# Substitutions at the Interface with a Hemerythrin-like Domain Protein

Our target is the hemerythrin-like domain-containing protein from a Xanthomonadales bacterium, and our binder is a 78-residue minibinder.

Target sequence: MQRKSDERQRRSHTVQLVPNTPAPGDDSNTPRGIVRRLLGMHRTIDTRLGILLKPDTELSPATCNTVIRSCLDDFQAIAREEARRVFPELQTQAVQAVGSSQRLSGRMQMAALSRRLVALFDDMLENEDVPARANLLLARSVLKKALLIRHRHFYQPMVAAVAATERARSVDAG

Starting binder sequence: SELLELFEEMVEAKKKVIESGGDKKDVKELKKAVKKVKKELKKLGFSSNSIEAFRAVVDVDPDELFKLAEELVEIIER

Structure prediction before any mutation:
Amino acid sequence: MQRKSDERQRRSHTVQLVPNTPAPGDDSNTPRGIVRRLLGMHRTIDTRLGILLKPDTELSPATCNTVIRSCLDDFQAIAREEARRVFPELQTQAVQAVGSSQRLSGRMQMAALSRRLVALFDDMLENEDVPARANLLLARSVLKKALLIRHRHFYQPMVAAVAATERARSVDAG
Amino acid sequence: SELLELFEEMVEAKKKVIESGGDKKDVKELKKAVKKVKKELKKLGFSSNSIEAFRAVVDVDPDELFKLAEELVEIIER
């Protein structure tokens, strides 16, 4: 008997046949996995900007615009992933956390840097010429500072809050 | 260089506003320093968005001024 959705369900689905290899994505859904993915997305953007900044780069304006568009899209994807996976986790842990005023200051600083980065990308995309290297340097600098704030105020605390919860459960169970 | 000196002046003015909690004299001096930097950056061909991006980085971390300003001056004067 065969179903498109295969035999499931009501039972462990493939355990009886061939040893099931769990999807690698189990790590990607943990706080550490989420942070690793977000840091990788930032690194990709930084690398693309670095390529455009090389003094001997001979890319057409159209190629530069394609690279800059991908940087903007990836930066916005970072913001969406943070809204889905980072900020809800931090809010869930808020009762157990301290330092909320420093976190608010970090959110304001990050929001300002993010607005400037998006504006820089938009300006470069509206121009048909190769972007000036000074503007690319500024964009890369803004990205770097925004990442430092994100990591310090959001990513590290999220990972630490889960570790603290795990230790508390261990103590109670012991 | 002259650009570096203007950036340092702006950063010092910003620090004074922070230290005084927004005293009117300090805010007025900050506005003057910002105007000098903006005028000089415009002379060098920077757009308003570029100038605002630089200010946002300095507002977050005034001590990063030397690093960014030196890199900008190197690109401009090369």

The structures are computed models, and whether each change helps or harms binding is likewise a computational prediction that no measurement has confirmed.

## Step 1: A53G and V57E

We begin on the binder's helix 3, with two substitutions made together. In the starting design, our first incumbent, A53 sits against the target's L120, and V57 rests on V142 and K145.

The model suggests that A53G with V57E leaves affinity for the target much lower than before. The incumbent stays. Neither new residue settles into a reliable placement. Glutamate puts a charge where valine had met greasy V142, which may be part of the trouble, but the pair can't be separated here.

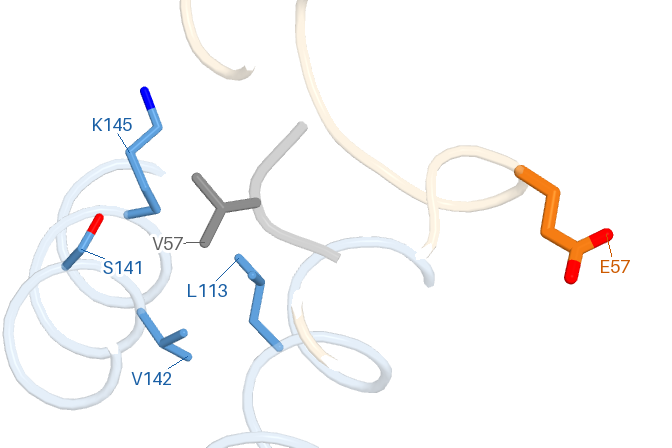
Close-up of V57E laid onto the earlier design's pose, with the old side chain gray, the new one orange, and target residues L113, S141, V142 and K145 blue. The close-ups each come from a single predicted structure, whose polar contacts are dashed; the text goes by what most predictions agree on, which may be fewer bonds.

## Step 2: F66L

Now helix 4 of the binder, where F66 has no lasting contact with the target. The substitution swaps an aromatic side chain for a smaller greasy one.

F66L leaves the predicted hold of the binder on the target, versus the incumbent, about as it was, so we don't carry it forward. L66 doesn't reach the target either. Elsewhere, the binder's D61 loses its salt bridge with the target's K145, apparently at little cost. A residue that makes no contact in either form probably has little direct say in binding.

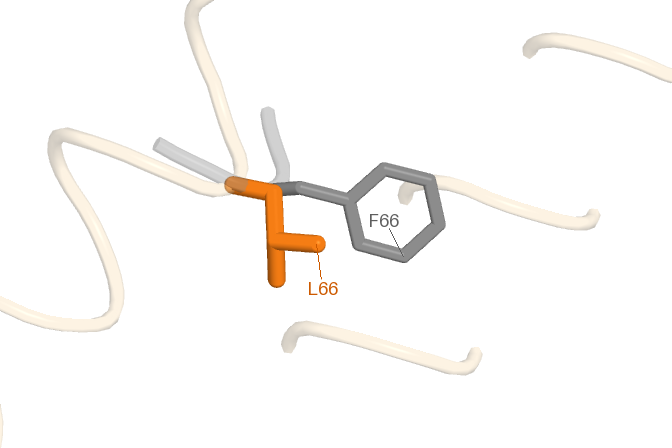
Close-up of F66L, with no target residue close enough to be drawn.

## Step 3: E71I

Still on helix 4, E71 lies against the target's L137. The substitution replaces a charged side chain with a purely greasy one.

Under E71I, the interface with the target is predicted to become much weaker, and the incumbent survives. The model can't place I71 with confidence. This one is awkward to explain, since isoleucine ought to tolerate a leucine neighbor. Perhaps the lost negative charge matters, but the contacts don't show how.

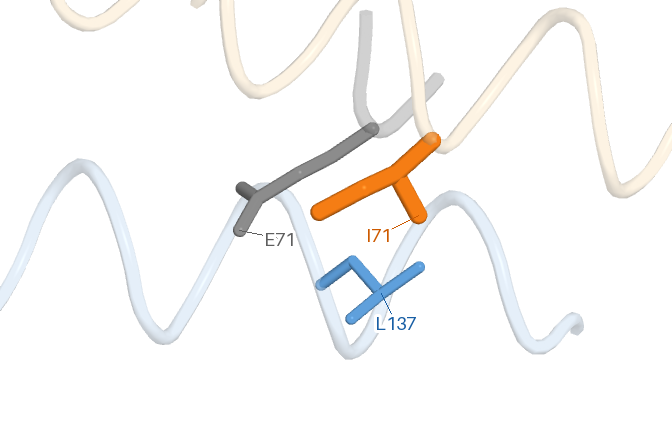
Close-up of E71I, with target residue L137.

## Step 4: L72R

One position along, the binder's L72 touches three target residues: A134, L137 and L138. In comes arginine, long and positively charged.

If we introduce L72R, what the model expects us to see is much looser binding. We return to the incumbent. R72 finds no dependable position. The likely reason is simple: a charged side chain is a poor replacement for leucine among greasy neighbors.

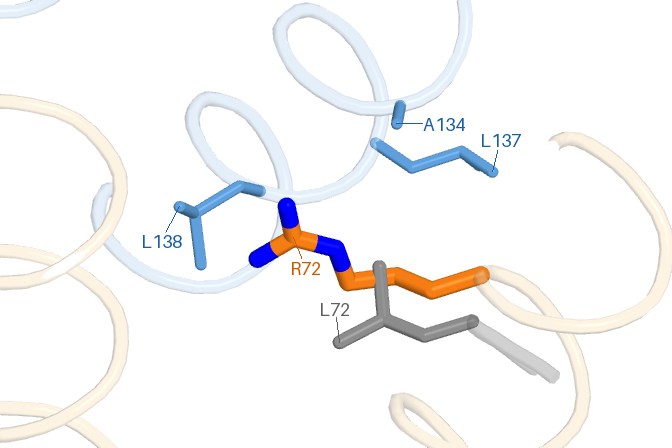
Close-up of L72R, with target residues A134, L137 and L138.

## Step 5: A56S

Back to helix 3. A56 only grazes the target's L113 and R116, and serine adds just one hydroxyl group.

The model suggests that A56S leaves affinity for the target lower than before, though not drastically so. It isn't kept. The backbone of S56 gains a hydrogen bond to K145, but two contacts vanish nearby: V60 comes away from L113, and D61 loses its salt bridge with K145. Those losses may outweigh the gain.

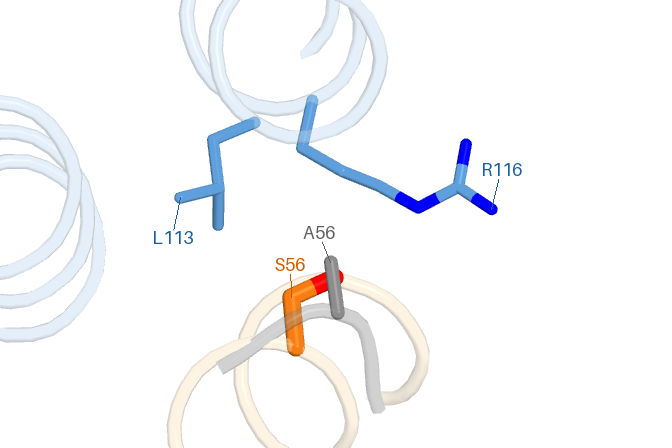
Close-up of A56S, with target residues L113 and R116.

## Step 6: S48E and V57L

Two substitutions on helix 3 again. S48 has no steady contact with the target, while V57, as we saw, rests on V142 and K145.

S48E with V57L leaves the predicted hold of the binder on the target, versus the incumbent, tighter. Both changes go forward in a new incumbent. E48 still touches nothing on the target; L57 now lies against S141 and V142. A53 adds R116 and L138 to its contacts, and E64 forms a salt bridge with the target's K144, while I75 lets go of A134. Leucine's extra greasy surface may help, but the two changes arrived together.

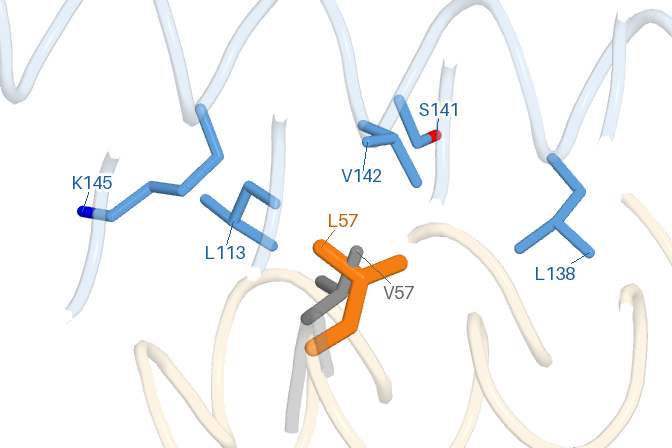
Close-up of V57L, with target residues L113, L138, S141, V142 and K145.

## Step 7: A53V and L57F

Both positions now get something larger. In the incumbent, A53 touches R116, L120 and L138 on the target, and L57 touches S141 and V142.

Under A53V with L57F, the interface with the target is predicted to become much weaker. Neither substitution is retained. The model offers no trustworthy placement for V53 or F57. Added bulk could be crowding this part of the interface, though we can't say which residue is to blame.

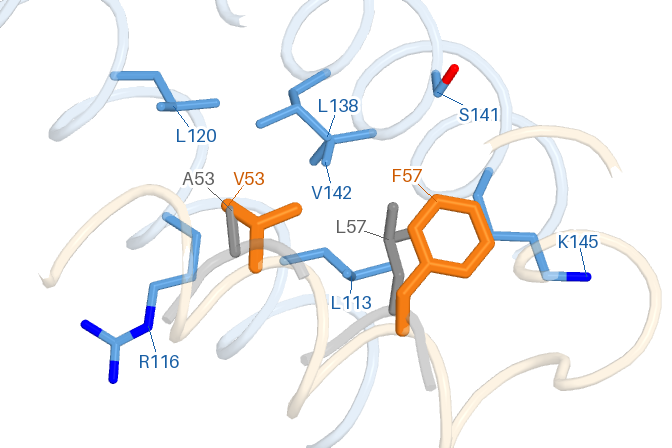
Close-up of A53V and L57F, with target residues L113, R116, L120, L138, S141, V142 and K145.

## Step 8: A53L

Here position 53 changes by itself. The small A53 still meets R116, L120 and L138, and leucine is considerably bigger.

If we introduce A53L, what we will see, according to the model, is much looser binding. The incumbent holds its place. L53 has no clear resting position. Since leucine is as greasy as one could ask, its size is the likelier problem.

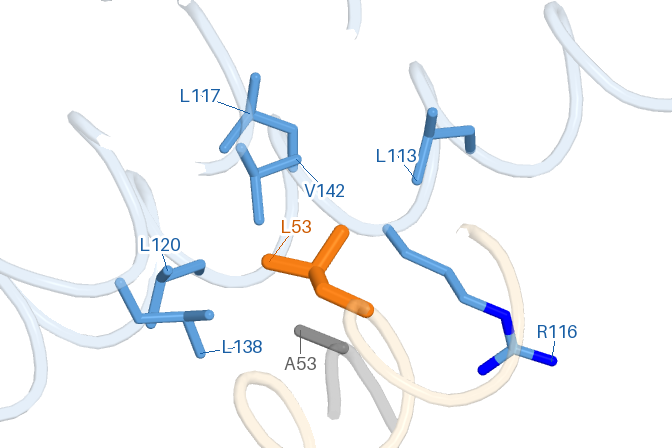
Close-up of A53L, with target residues L113, R116, L117, L120, L138 and V142.

## Step 9: L72A

We revisit L72 on helix 4, which in this incumbent touches A134 and L137. Alanine keeps the greasy character but removes most of the side chain.

The model suggests that L72A leaves affinity for the target much lower than before, and we set it aside. A72 can't be placed reliably. Alanine is probably too short to replace the contact that leucine makes.

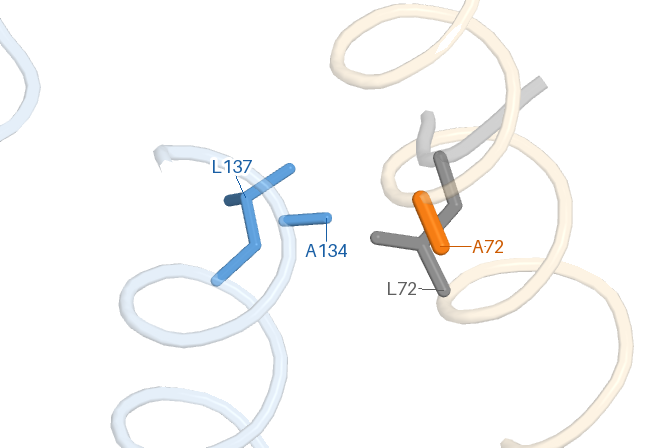
Close-up of L72A laid onto the earlier design's pose, with target residues A134 and L137.

## Step 10: L30K

This substitution is on helix 2 of the binder, where L30 has no steady contact with the target. A greasy residue gives way to a positively charged one.

L30K leaves the predicted hold of the binder on the target, versus the incumbent, tighter, and it becomes part of the new incumbent. K30 makes no target contact itself. Elsewhere there is a trade: the backbone of A56 hydrogen-bonds to K145, D59 forms a salt bridge with K145, and I75 regains A134, while A53 loses R116 and L138, and F54 loses L138. These contacts don't tell us why a distant lysine should help.

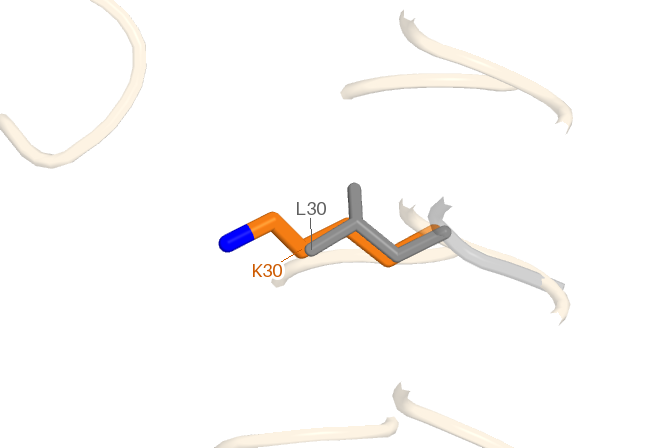
Close-up of L30K, the old binder laid onto the new pose, with no target residue close enough to be drawn.

## Step 11: L57F and R78E

Phenylalanine returns to position 57, this time alongside a charge reversal at the binder's last residue. L57 now touches S141, V142 and K145; R78 has no steady partner.

Under L57F with R78E, the interface with the target is predicted to become much weaker. The incumbent remains. Neither new side chain has a secure placement. A bulky, rigid aromatic ring may suit position 57 poorly, although both tests of it came with a second substitution.

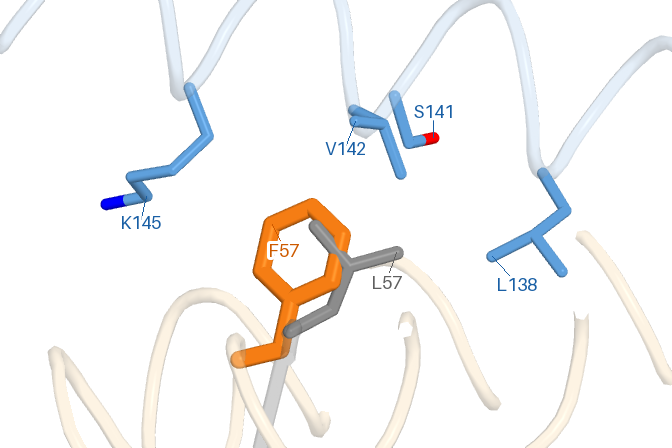
Close-up of L57F, with target residues L138, S141, V142 and K145.

## Step 12: L57V

This time position 57 changes alone, from leucine back to the starting design's valine. L57 touches S141, V142 and K145.

If we introduce L57V, what we will see, by prediction, is much looser binding, so leucine stays. V57 keeps S141 and V142 but loses K145. F54 picks up L138, and D59 drops its salt bridge with K145. Valine is smaller, and the reduced contact is a plausible reason.

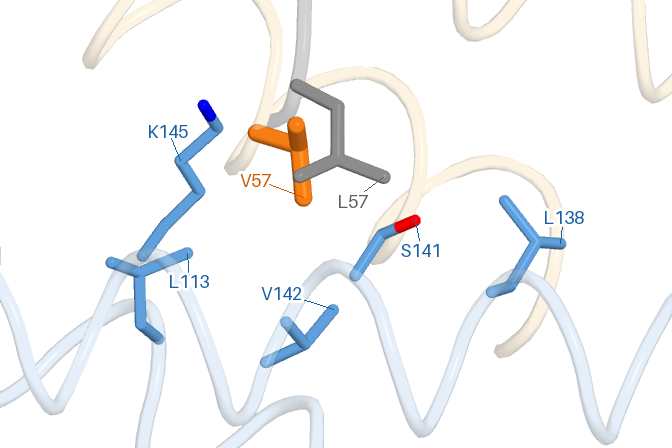
Close-up of L57V, with target residues L113, L138, S141, V142 and K145.

## Step 13: S50L and E71R

One substitution on each of two helices. S50, on helix 3, hydrogen-bonds to the target's N135; E71, on helix 4, lies against L137.

The model suggests that S50L with E71R leaves affinity for the target much lower than before. Neither is adopted, and neither gets a firm placement. Leucine's side chain can't hydrogen-bond, and arginine reverses the charge at 71. Either could hurt, and the pairing hides which does.

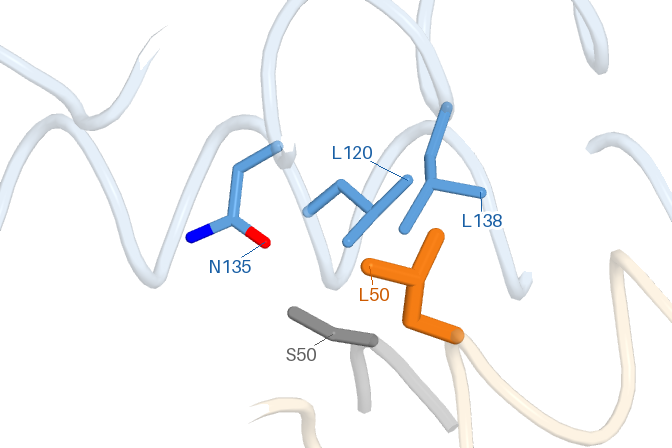
Close-up of S50L laid onto the earlier design's pose, with target residues L120, N135 and L138.

## Step 14: L68E

L68 on helix 4 packs against the target's L137. Glutamate brings a negative charge to that spot.

L68E leaves the predicted hold of the binder on the target, versus the incumbent, much looser. It goes no further. E68 has no position the model trusts. A charge facing a leucine is the natural suspect.

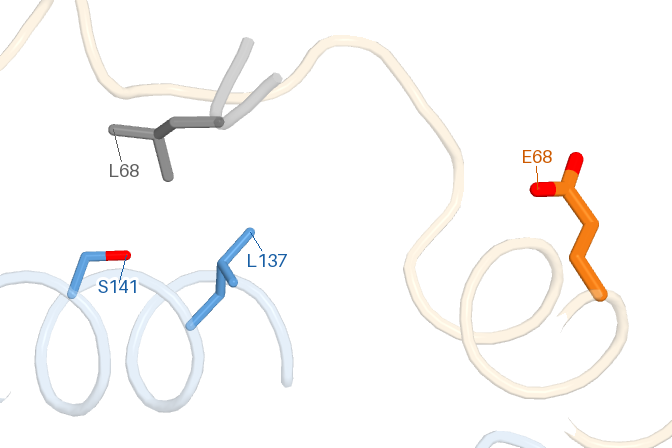
Close-up of L68E laid onto the earlier design's pose, with target residues L137 and S141.

## Step 15: S47K and V60L

Two loop residues change together. S47 brushes lightly against the target's D123, and V60 rests on K145.

Under S47K with V60L, the interface with the target is predicted to become stronger, and both enter the incumbent. K47 still only brushes D123, L60 still rests on K145, and D59 loses its salt bridge with K145. Lysine's charge is opposite to that of D123, and leucine is larger than valine, so either might contribute; we can't divide the credit.

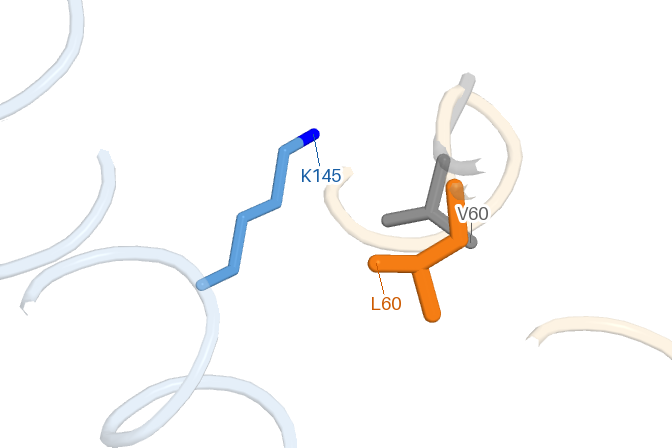
Close-up of V60L, with target residue K145.

## The final design

The overall best is the incumbent from step 15, carrying L30K, S47K, S48E, V57L and V60L. It is predicted to bind far better than the starting design.

Final binder sequence: SELLELFEEMVEAKKKVIESGGDKKDVKEKKKAVKKVKKELKKLGFKENSIEAFRALVDLDPDELFKLAEELVEIIER

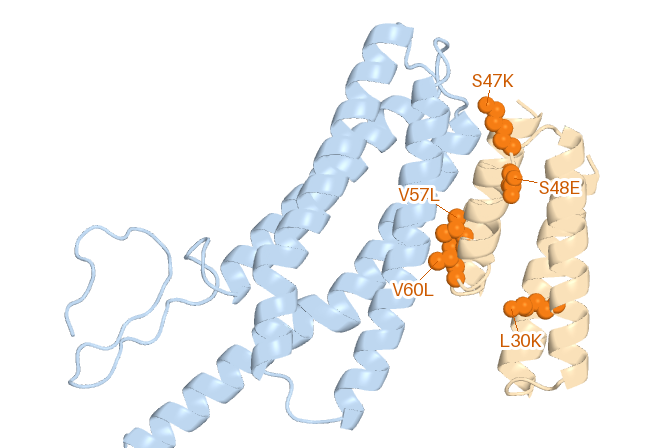
The whole final complex, with the target pale blue, the binder pale orange, and side chains that differ from the start shown as orange spheres.

## What this target wants from a binder

The predictions favor a greasy core on two binder helices. On helix 4, L68 and L72 meet the target's L137, with L72 also reaching A134. Keep leucine at 72: both arginine and alanine fare much worse. Avoid glutamate at 68.

On helix 3, position 53 wants something small beside L120; leucine alone is heavily penalized. Position 57 favors leucine against S141, V142 and K145, with valine clearly poorer. Phenylalanine and glutamate look bad there too, but were only tried in company.

Polar residues matter as well. Keep E71, since isoleucine alone costs a great deal, even if the reason is unclear. S50's hydrogen bond to N135 looks worth preserving, with the doubt that its only test was shared. N49, which packs on A119 and hydrogen-bonds to D123, was never varied.

Finally, don't chase every salt bridge with K145. Some designs lose one and are predicted to hold steady or even improve. And L30K reminds us that a residue far from the target can still shift the prediction, for reasons its contacts don't reveal.